This page follows a 76-residue minibinder against an ADF-H domain-containing protein from *Capsaspora owczarzaki*. ADF-H domains are best known as actin-binding folds. Every structure and every outcome below was computed from modelled interfaces, and nothing was measured at the bench.

Target sequence: MHFSPECLALFNNMQRGKANHRFVIFAMNDQGCVDISQLGSATAEFDEFISALPENKPRYALYNVQYNAQDTSSRVLVVRHKLIFVQWIPESSTGKDKMYYAMNAPGVRLAGPSTNTCVQACSIGDLDLETITKAAARFEADKLVA

Starting design: MTIDEYVREIRRVIRGDPFAGILLSLFREVLEYMKEMGFSDKQMENLKKQTALVYRVYGGDALIRYLKRFLRYLEN

The starting design was modelled with its helices 3 and 4 lying against one stretch of the target, roughly K96 to L110, which is mostly helical. This surface is mixed. M99, A102, M103, P106 and L110 offer nonpolar side chains, K96, K98 and R109 bring positive charge, and N104 is polar.

Helix 3 of the binder supplied N46, with an H-bond to the target's N104, then L47 and Q50 on M103, and L53, V54 and V57 further along, toward P106 and L110. Q50 also had an H-bond to the backbone of G107. Helix 4 supplied Y66, F70, Y73 and L74, which packed across K98, M99, A102, M103 and P106, and Y66 also had an H-bond to the backbone of M103. At the edge of the site, the binder's R69 had H-bonds to the target's Q87 and Q120. F39, in the loop before helix 3, rested on M99.

Each variant was built on the working design, meaning the best one so far, and compared with it.

## F70Y

The replacement F70Y, in helix 4, came out far behind the starting design in the prediction. F70 had packed on the target's M99, A102 and M103. With Y70 in its place, the model no longer settled on a trustworthy placement, so there were no reliable new contacts to compare. The edit adds a single hydroxyl to the ring, and a likely reason for the drop is that this polar group suits a mostly nonpolar spot poorly. The starting design remained the working design.

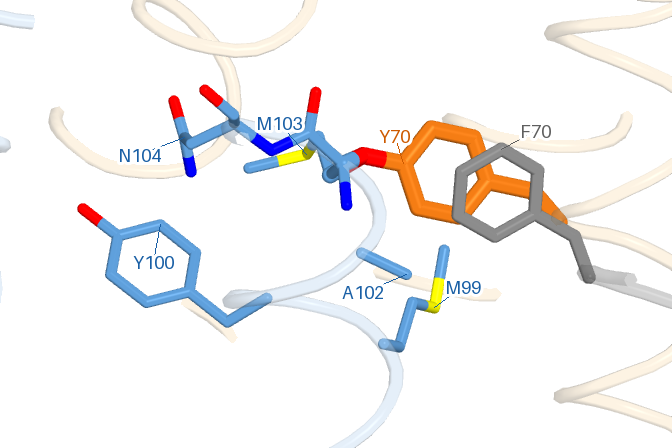
F70Y on the binder, with the old side chain in gray, the new one in orange and the target's M99, Y100, A102, M103 and N104 in blue. In every panel, a dashed line is a polar contact in that particular model; a bond that most other predictions lack is treated as absent in the text.

## Q50N

The replacement Q50N, in the middle of helix 3, came out ahead in the prediction and became the working design. Q50 had packed on the target's M103 and formed an H-bond to the backbone of G107. N50 kept both contacts and added an H-bond to the backbone of M103. Elsewhere, the binder's M34 now packed on M103, while N46 lost its H-bond to N104 and R69 no longer packed on Q120. Asparagine has the same amide group on a shorter side chain, which may fit better this close to the target's backbone.

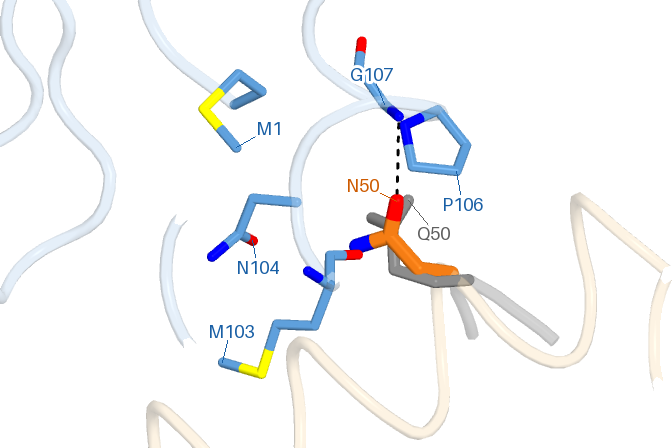
Q50N on the binder, beside the target's M1, M103, N104, P106 and G107.

## M34W and Y66L

The paired replacements M34W, in helix 2, and Y66L, in helix 4, came out far behind in the prediction. W34 still packed on the target's M99 and M103, as M34 had. L66 kept only the packing on M103, losing Y66's contact with P106 and its H-bond to the backbone of M103. There were gains around them, including F39 on Y100 and K42 on Q31, but L53 lost P106 and R69 lost its H-bond to Q87. The loss of the aromatic ring at 66 may have contributed, though the pair cannot be separated here. The working design kept M34 and Y66.

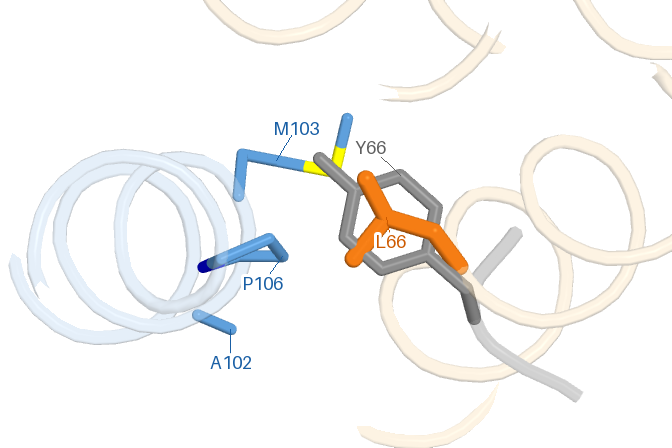
Y66L on the binder, beside the target's A102, M103 and P106.

## R69L

The replacement R69L, in helix 4, came out far behind in the prediction. In the working design, R69 had an H-bond to the target's Q87 and packed on A102. L69 made only faint contact with Q87 and Q120. Those two glutamines are polar, and leucine cannot form H-bonds through its side chain, which probably explains much of the loss. R69 was kept.

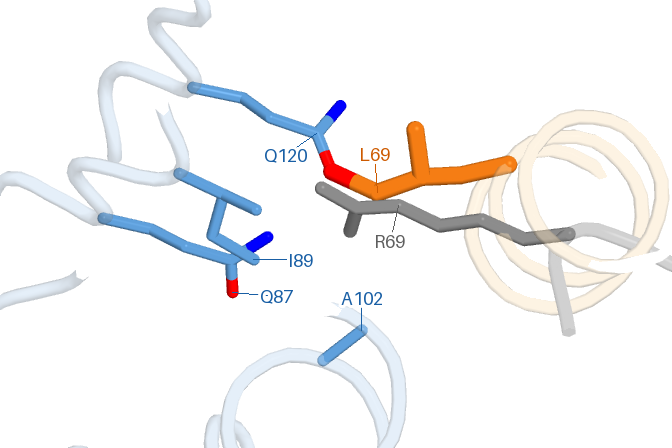
R69L on the binder, beside the target's Q87, I89, A102 and Q120.

## N50R and L53F

The paired replacements N50R and L53F, one turn apart on helix 3, came out far behind in the prediction. N50 had held the backbone of M103 and G107 through H-bonds, and L53 had packed on P106 and L110. With R50 and F53, the model gave no placement that could be relied on. Both new side chains are larger than the old ones, so crowding is a plausible cause, but the result does not show which of the two mattered more. The working design stayed as it was.

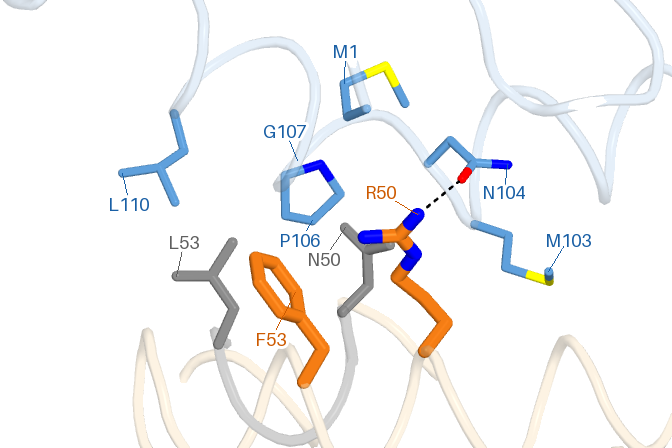
N50R and L53F on the binder, beside the target's M1, M103, N104, P106, G107 and L110.

## F70Y, on the newer background

The replacement F70Y was modelled again, now alongside N50, and once more came out far behind in the prediction. This time the binder's placement held. Y70 kept the packing on the target's M99, A102 and M103 and even added H-bonds to the backbone of A102 and M103. Around it, N46 and N50 gained H-bonds to Y100 and N104, while R69 lost its contacts with Q87 and A102. Counting contacts would not have predicted this result. The cost of placing a hydroxyl in nonpolar surroundings remains a possible reason. F70 stayed.

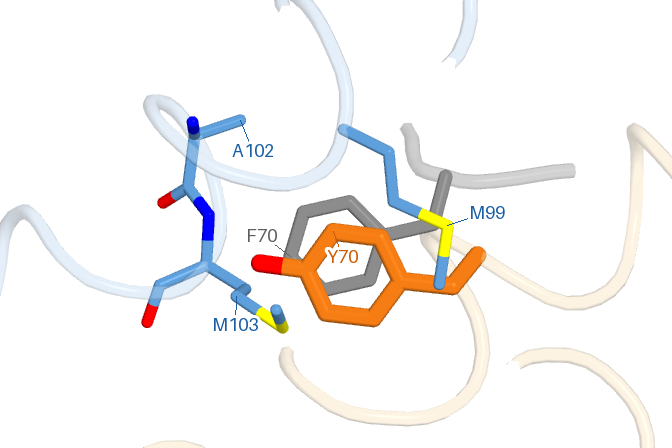
F70Y on the binder in the N50 background, beside the target's M99, A102 and M103.

## Q43H

The replacement Q43H, near the start of helix 3, came out level with the working design in the prediction. Q43 had packed on the target's Y100, and H43 did the same. The one other change was R69 packing on Q120. Both side chains are polar and of moderate size, which may be why the exchange made so little difference. Q43 was carried forward.

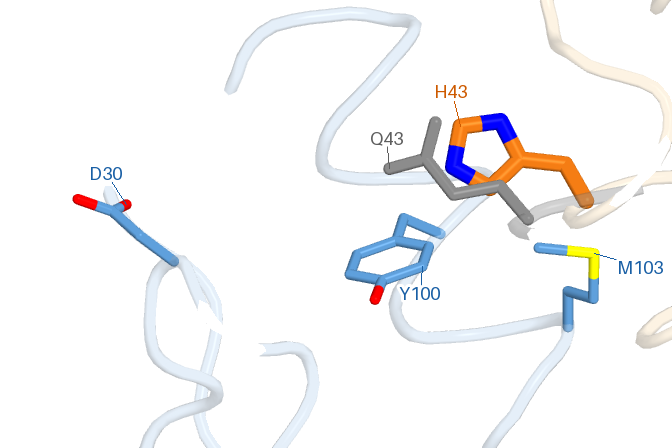
Q43H on the binder, beside the target's D30, Y100 and M103.

## L47I and L74Y

The paired replacements L47I, in helix 3, and L74Y, in helix 4, came out level in the prediction. I47 kept L47's packing on the target's M103 and added Y100. Y74 lost L74's contact with M99 and found no lasting one of its own. M34 also let go of M99 and M103, and R69 lost its H-bond to Q87, while G38's backbone gained an H-bond to K96 and N46 gained one to the backbone of G32. Gains and losses may simply have offset each other. The working design kept both leucines.

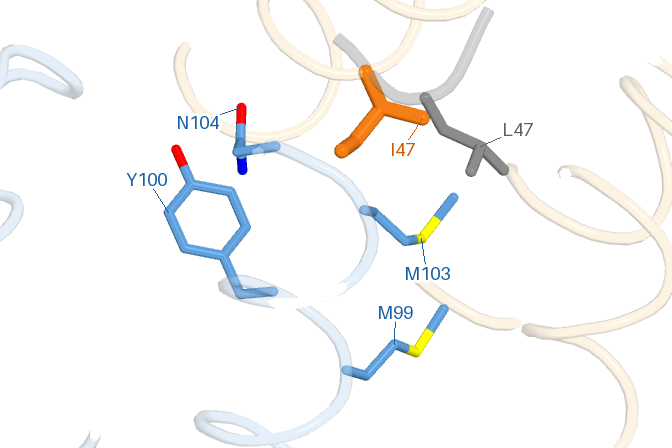
L47I on the binder, beside the target's M99, Y100, M103 and N104.

## Y73E

The replacement Y73E, toward the end of helix 4, came out far behind in the prediction. Y73 had packed on the target's K98, M99 and A102, whereas E73 held no lasting contact with the target, even with the positively charged K98 close by. R69 also lost its H-bond to Q87, and N50 gained one to N104. The likely reason is that a charged side chain cannot replace an aromatic ring against M99 and A102. Y73 was kept.

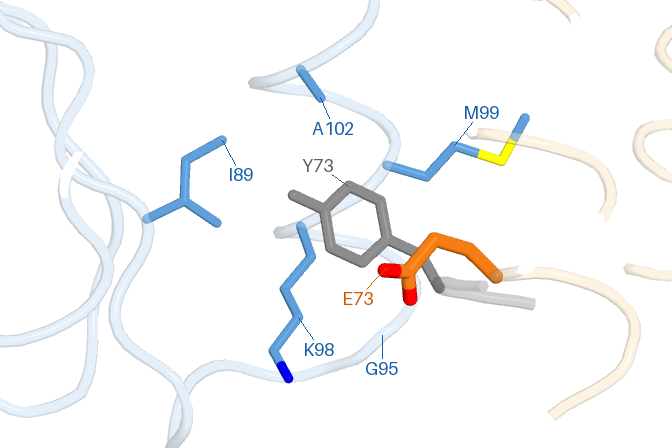
Y73E on the binder, beside the target's I89, G95, K98, M99 and A102.

## Y73F

The replacement Y73F, at the same position, came out level in the prediction. F73 still packed on the target's K98 and A102, though it lost the M99 contact that Y73 had made. Phenylalanine keeps the ring and drops only the hydroxyl, which suggests that the ring does most of the work here. With nothing gained, Y73 stayed in the working design.

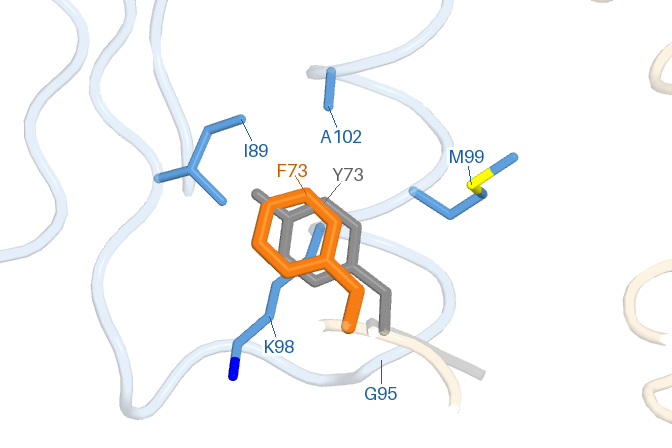
Y73F on the binder, beside the target's I89, G95, K98, M99 and A102.

## R69Y and Y73H

The paired replacements R69Y and Y73H, both in helix 4, came out behind in the prediction. Y69 kept R69's packing on the target's A102 but lost the H-bond to Q87. H73 held none of Y73's contacts with K98, M99 and A102, and M34 lost M103. Histidine's ring is smaller and more polar than tyrosine's, which may have weakened the packing at 73, but the two effects cannot be told apart. The working design was unchanged.

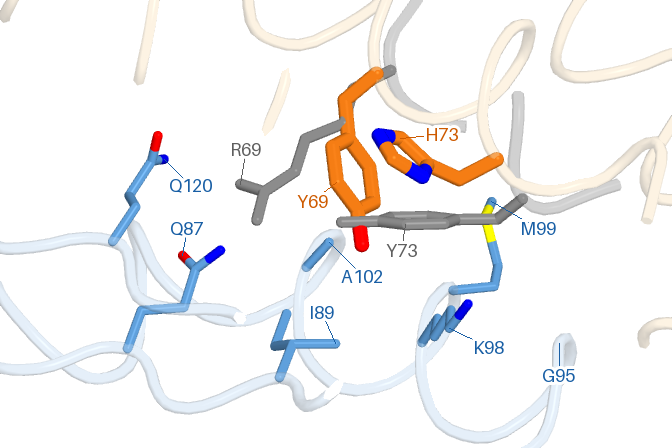
R69Y and Y73H on the binder, beside the target's Q87, I89, G95, K98, M99, A102 and Q120.

## F39Y

The replacement F39Y, in the loop before helix 3, came out level in the prediction. F39 had packed on the target's K96 and M99, and Y39 kept only M99. M34 also lost its packing on M103. Since the aromatic ring remained on M99, the added hydroxyl probably mattered little at this position. F39 was carried forward.

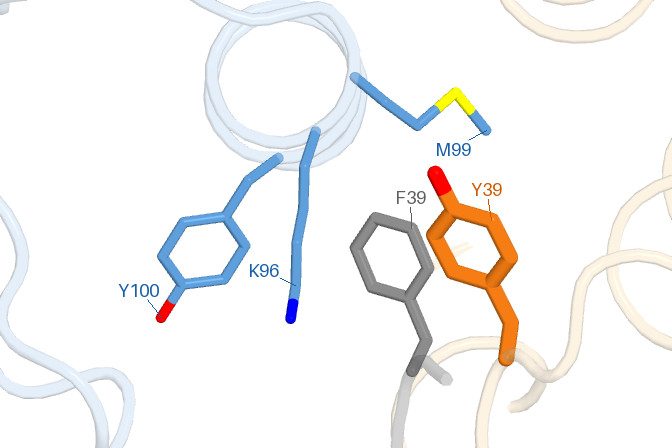
F39Y on the binder, beside the target's K96, M99 and Y100.

## I22E and L53I

The paired replacements I22E, in helix 2, and L53I, in helix 3, came out ahead in the prediction and became the working design. Neither I22 nor E22 had any lasting contact with the target. I53 packed on P106 and L110 just as L53 had, and N50 added packing on N104. The contacts do not explain the gain, and the credit cannot be divided between the two edits. At 53, one aliphatic side chain replaced another of the same size, so the nonpolar match to P106 and L110 was preserved.

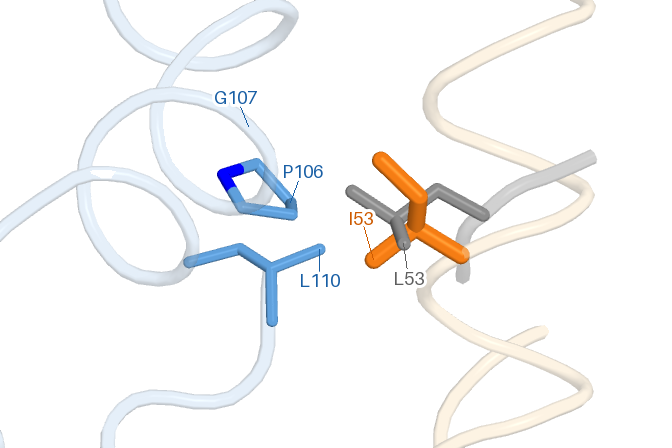
L53I on the binder, beside the target's P106, G107 and L110.

## V54W and Y58M

The paired replacements V54W and Y58M, both in helix 3, came out far behind in the prediction. V54 had packed on the target's P106, and Y58 had only grazed R109. With W54 and M58, the model lost any dependable placement of the binder. Tryptophan is much larger than valine and may have been too bulky for the space beside P106, although the part played by Y58M is unknown. The working design kept V54 and Y58.

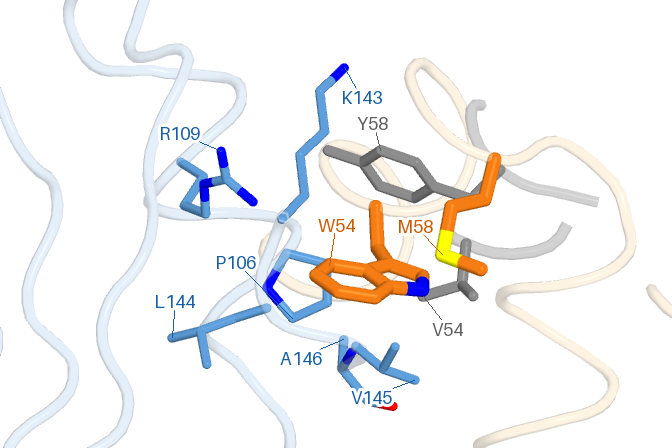
V54W and Y58M, with the variant laid onto the earlier design's pose, beside the target's P106, R109, K143, L144, V145 and A146.

## N46M

The replacement N46M, in helix 3, came out ahead in the prediction and became the working design. N46 had made only slight contact with the target's M1, Y100 and N104. M46 packed firmly on Y100, M103 and N104. Nearby, K42 gained an H-bond to Q31, while R69 lost its packing on A102. A longer, nonpolar side chain probably makes better use of the surface offered by Y100 and M103.

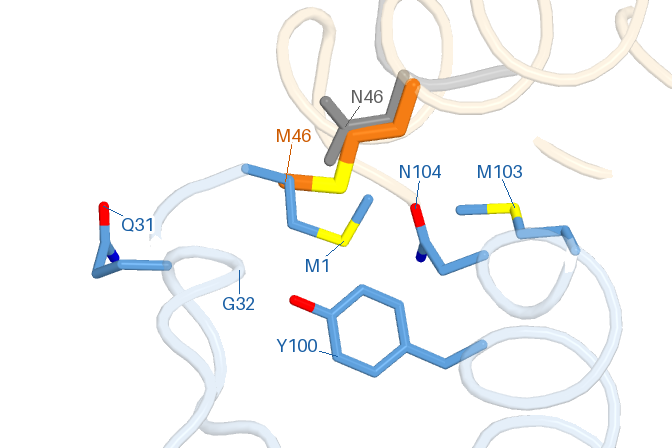
N46M on the binder, beside the target's M1, Q31, G32, Y100, M103 and N104.

## E45D and L47F

The paired replacements E45D and L47F, both in helix 3, came out level in the prediction. Neither E45 nor D45 had lasting contact with the target, and F47 packed on M103 as L47 had. F39 gained Y100 and M46 gained G32, but M46 lost M103, K42 lost its H-bond to Q31, and N50 lost its H-bond to the backbone of M103. The new ring kept the nonpolar contact at 47, perhaps at the expense of its neighbors. E45 and L47 were kept.

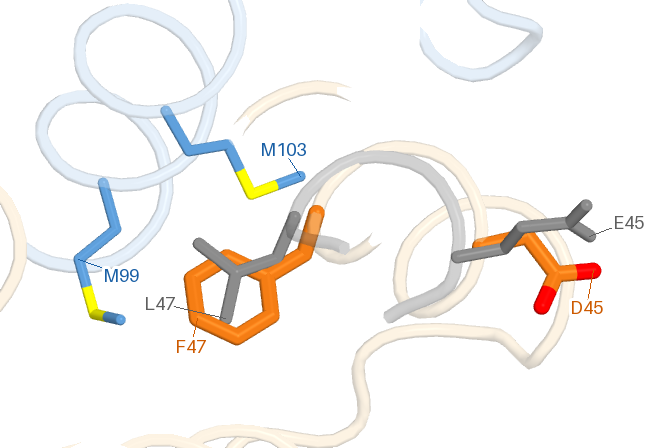
L47F and E45D on the binder, beside the target's M99 and M103.

## Y66F

The replacement Y66F, in helix 4, came out level in the prediction. F66 packed on the target's M103 and P106 just as Y66 had, but without the hydroxyl it lost the H-bond to the backbone of M103. The ring's packing therefore seems to count for more here than that H-bond. Y66 stayed in the working design.

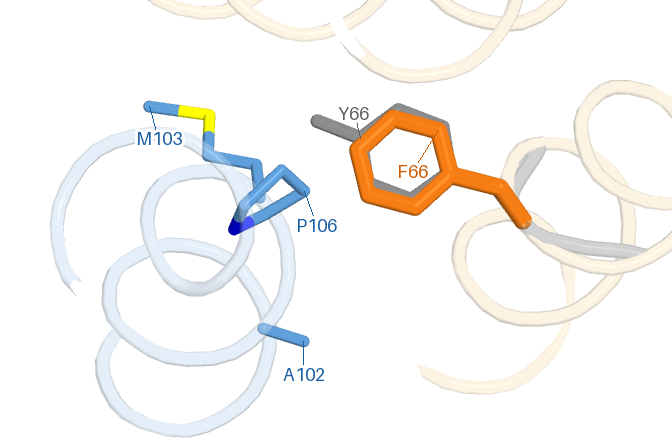
Y66F on the binder, beside the target's A102, M103 and P106.

## The best design

The best design overall was the N46M variant. It differs from the start by Q50N, I22E, L53I and N46M, and came out far ahead of it in the prediction, with a confidently modelled interface.

Final design: MTIDEYVREIRRVIRGDPFAGELLSLFREVLEYMKEMGFSDKQMEMLKKNTAIVYRVYGGDALIRYLKRFLRYLEN

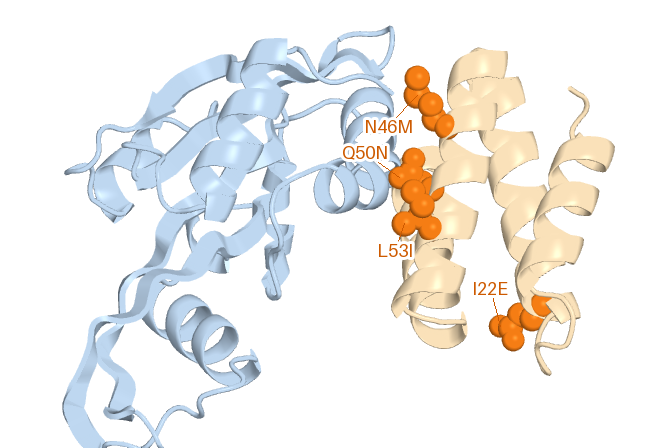
The whole final complex, with the target in pale blue, the binder in pale orange and the side chains that differ from the start as orange spheres.

## What this target wants from a binder

The predictions favor a largely nonpolar face on helices 3 and 4, set against the target's M99, A102, M103, P106 and L110, with a few polar side chains placed where the target can answer them.

In helix 4, position 70 is the strictest. It favored phenylalanine, and tyrosine fell far behind on two backgrounds, even when its contacts looked richer. Position 73 needs an aromatic ring: tyrosine and phenylalanine were level, and glutamate lost the contact and fell far behind. Histidine also lost it, though in a pair. At 66, tyrosine and phenylalanine were again level, while leucine was seen only in a pair that did badly. Position 69 favored arginine, which reaches the target's Q87 and Q120. Leucine there was far behind, and tyrosine was part of a pair that lost ground.

In helix 3, position 50 favored asparagine over glutamine, close to the backbone of M103 and G107. Position 46 favored methionine over asparagine, against Y100 and M103. Position 53 suits leucine or isoleucine on P106 and L110, although isoleucine's advantage is uncertain because it arrived together with I22E. Positions 39, 43 and 47 were more forgiving, with the 47 replacements seen only in pairs.

The things to avoid are a hydroxyl at 70, a negative charge at 73 and the loss of arginine at 69. Large side chains at 50, 53 and 54 also look risky, but each was tried only in a pair, so that warning is more tentative. Extra contacts alone are a poor guide, as F70Y showed.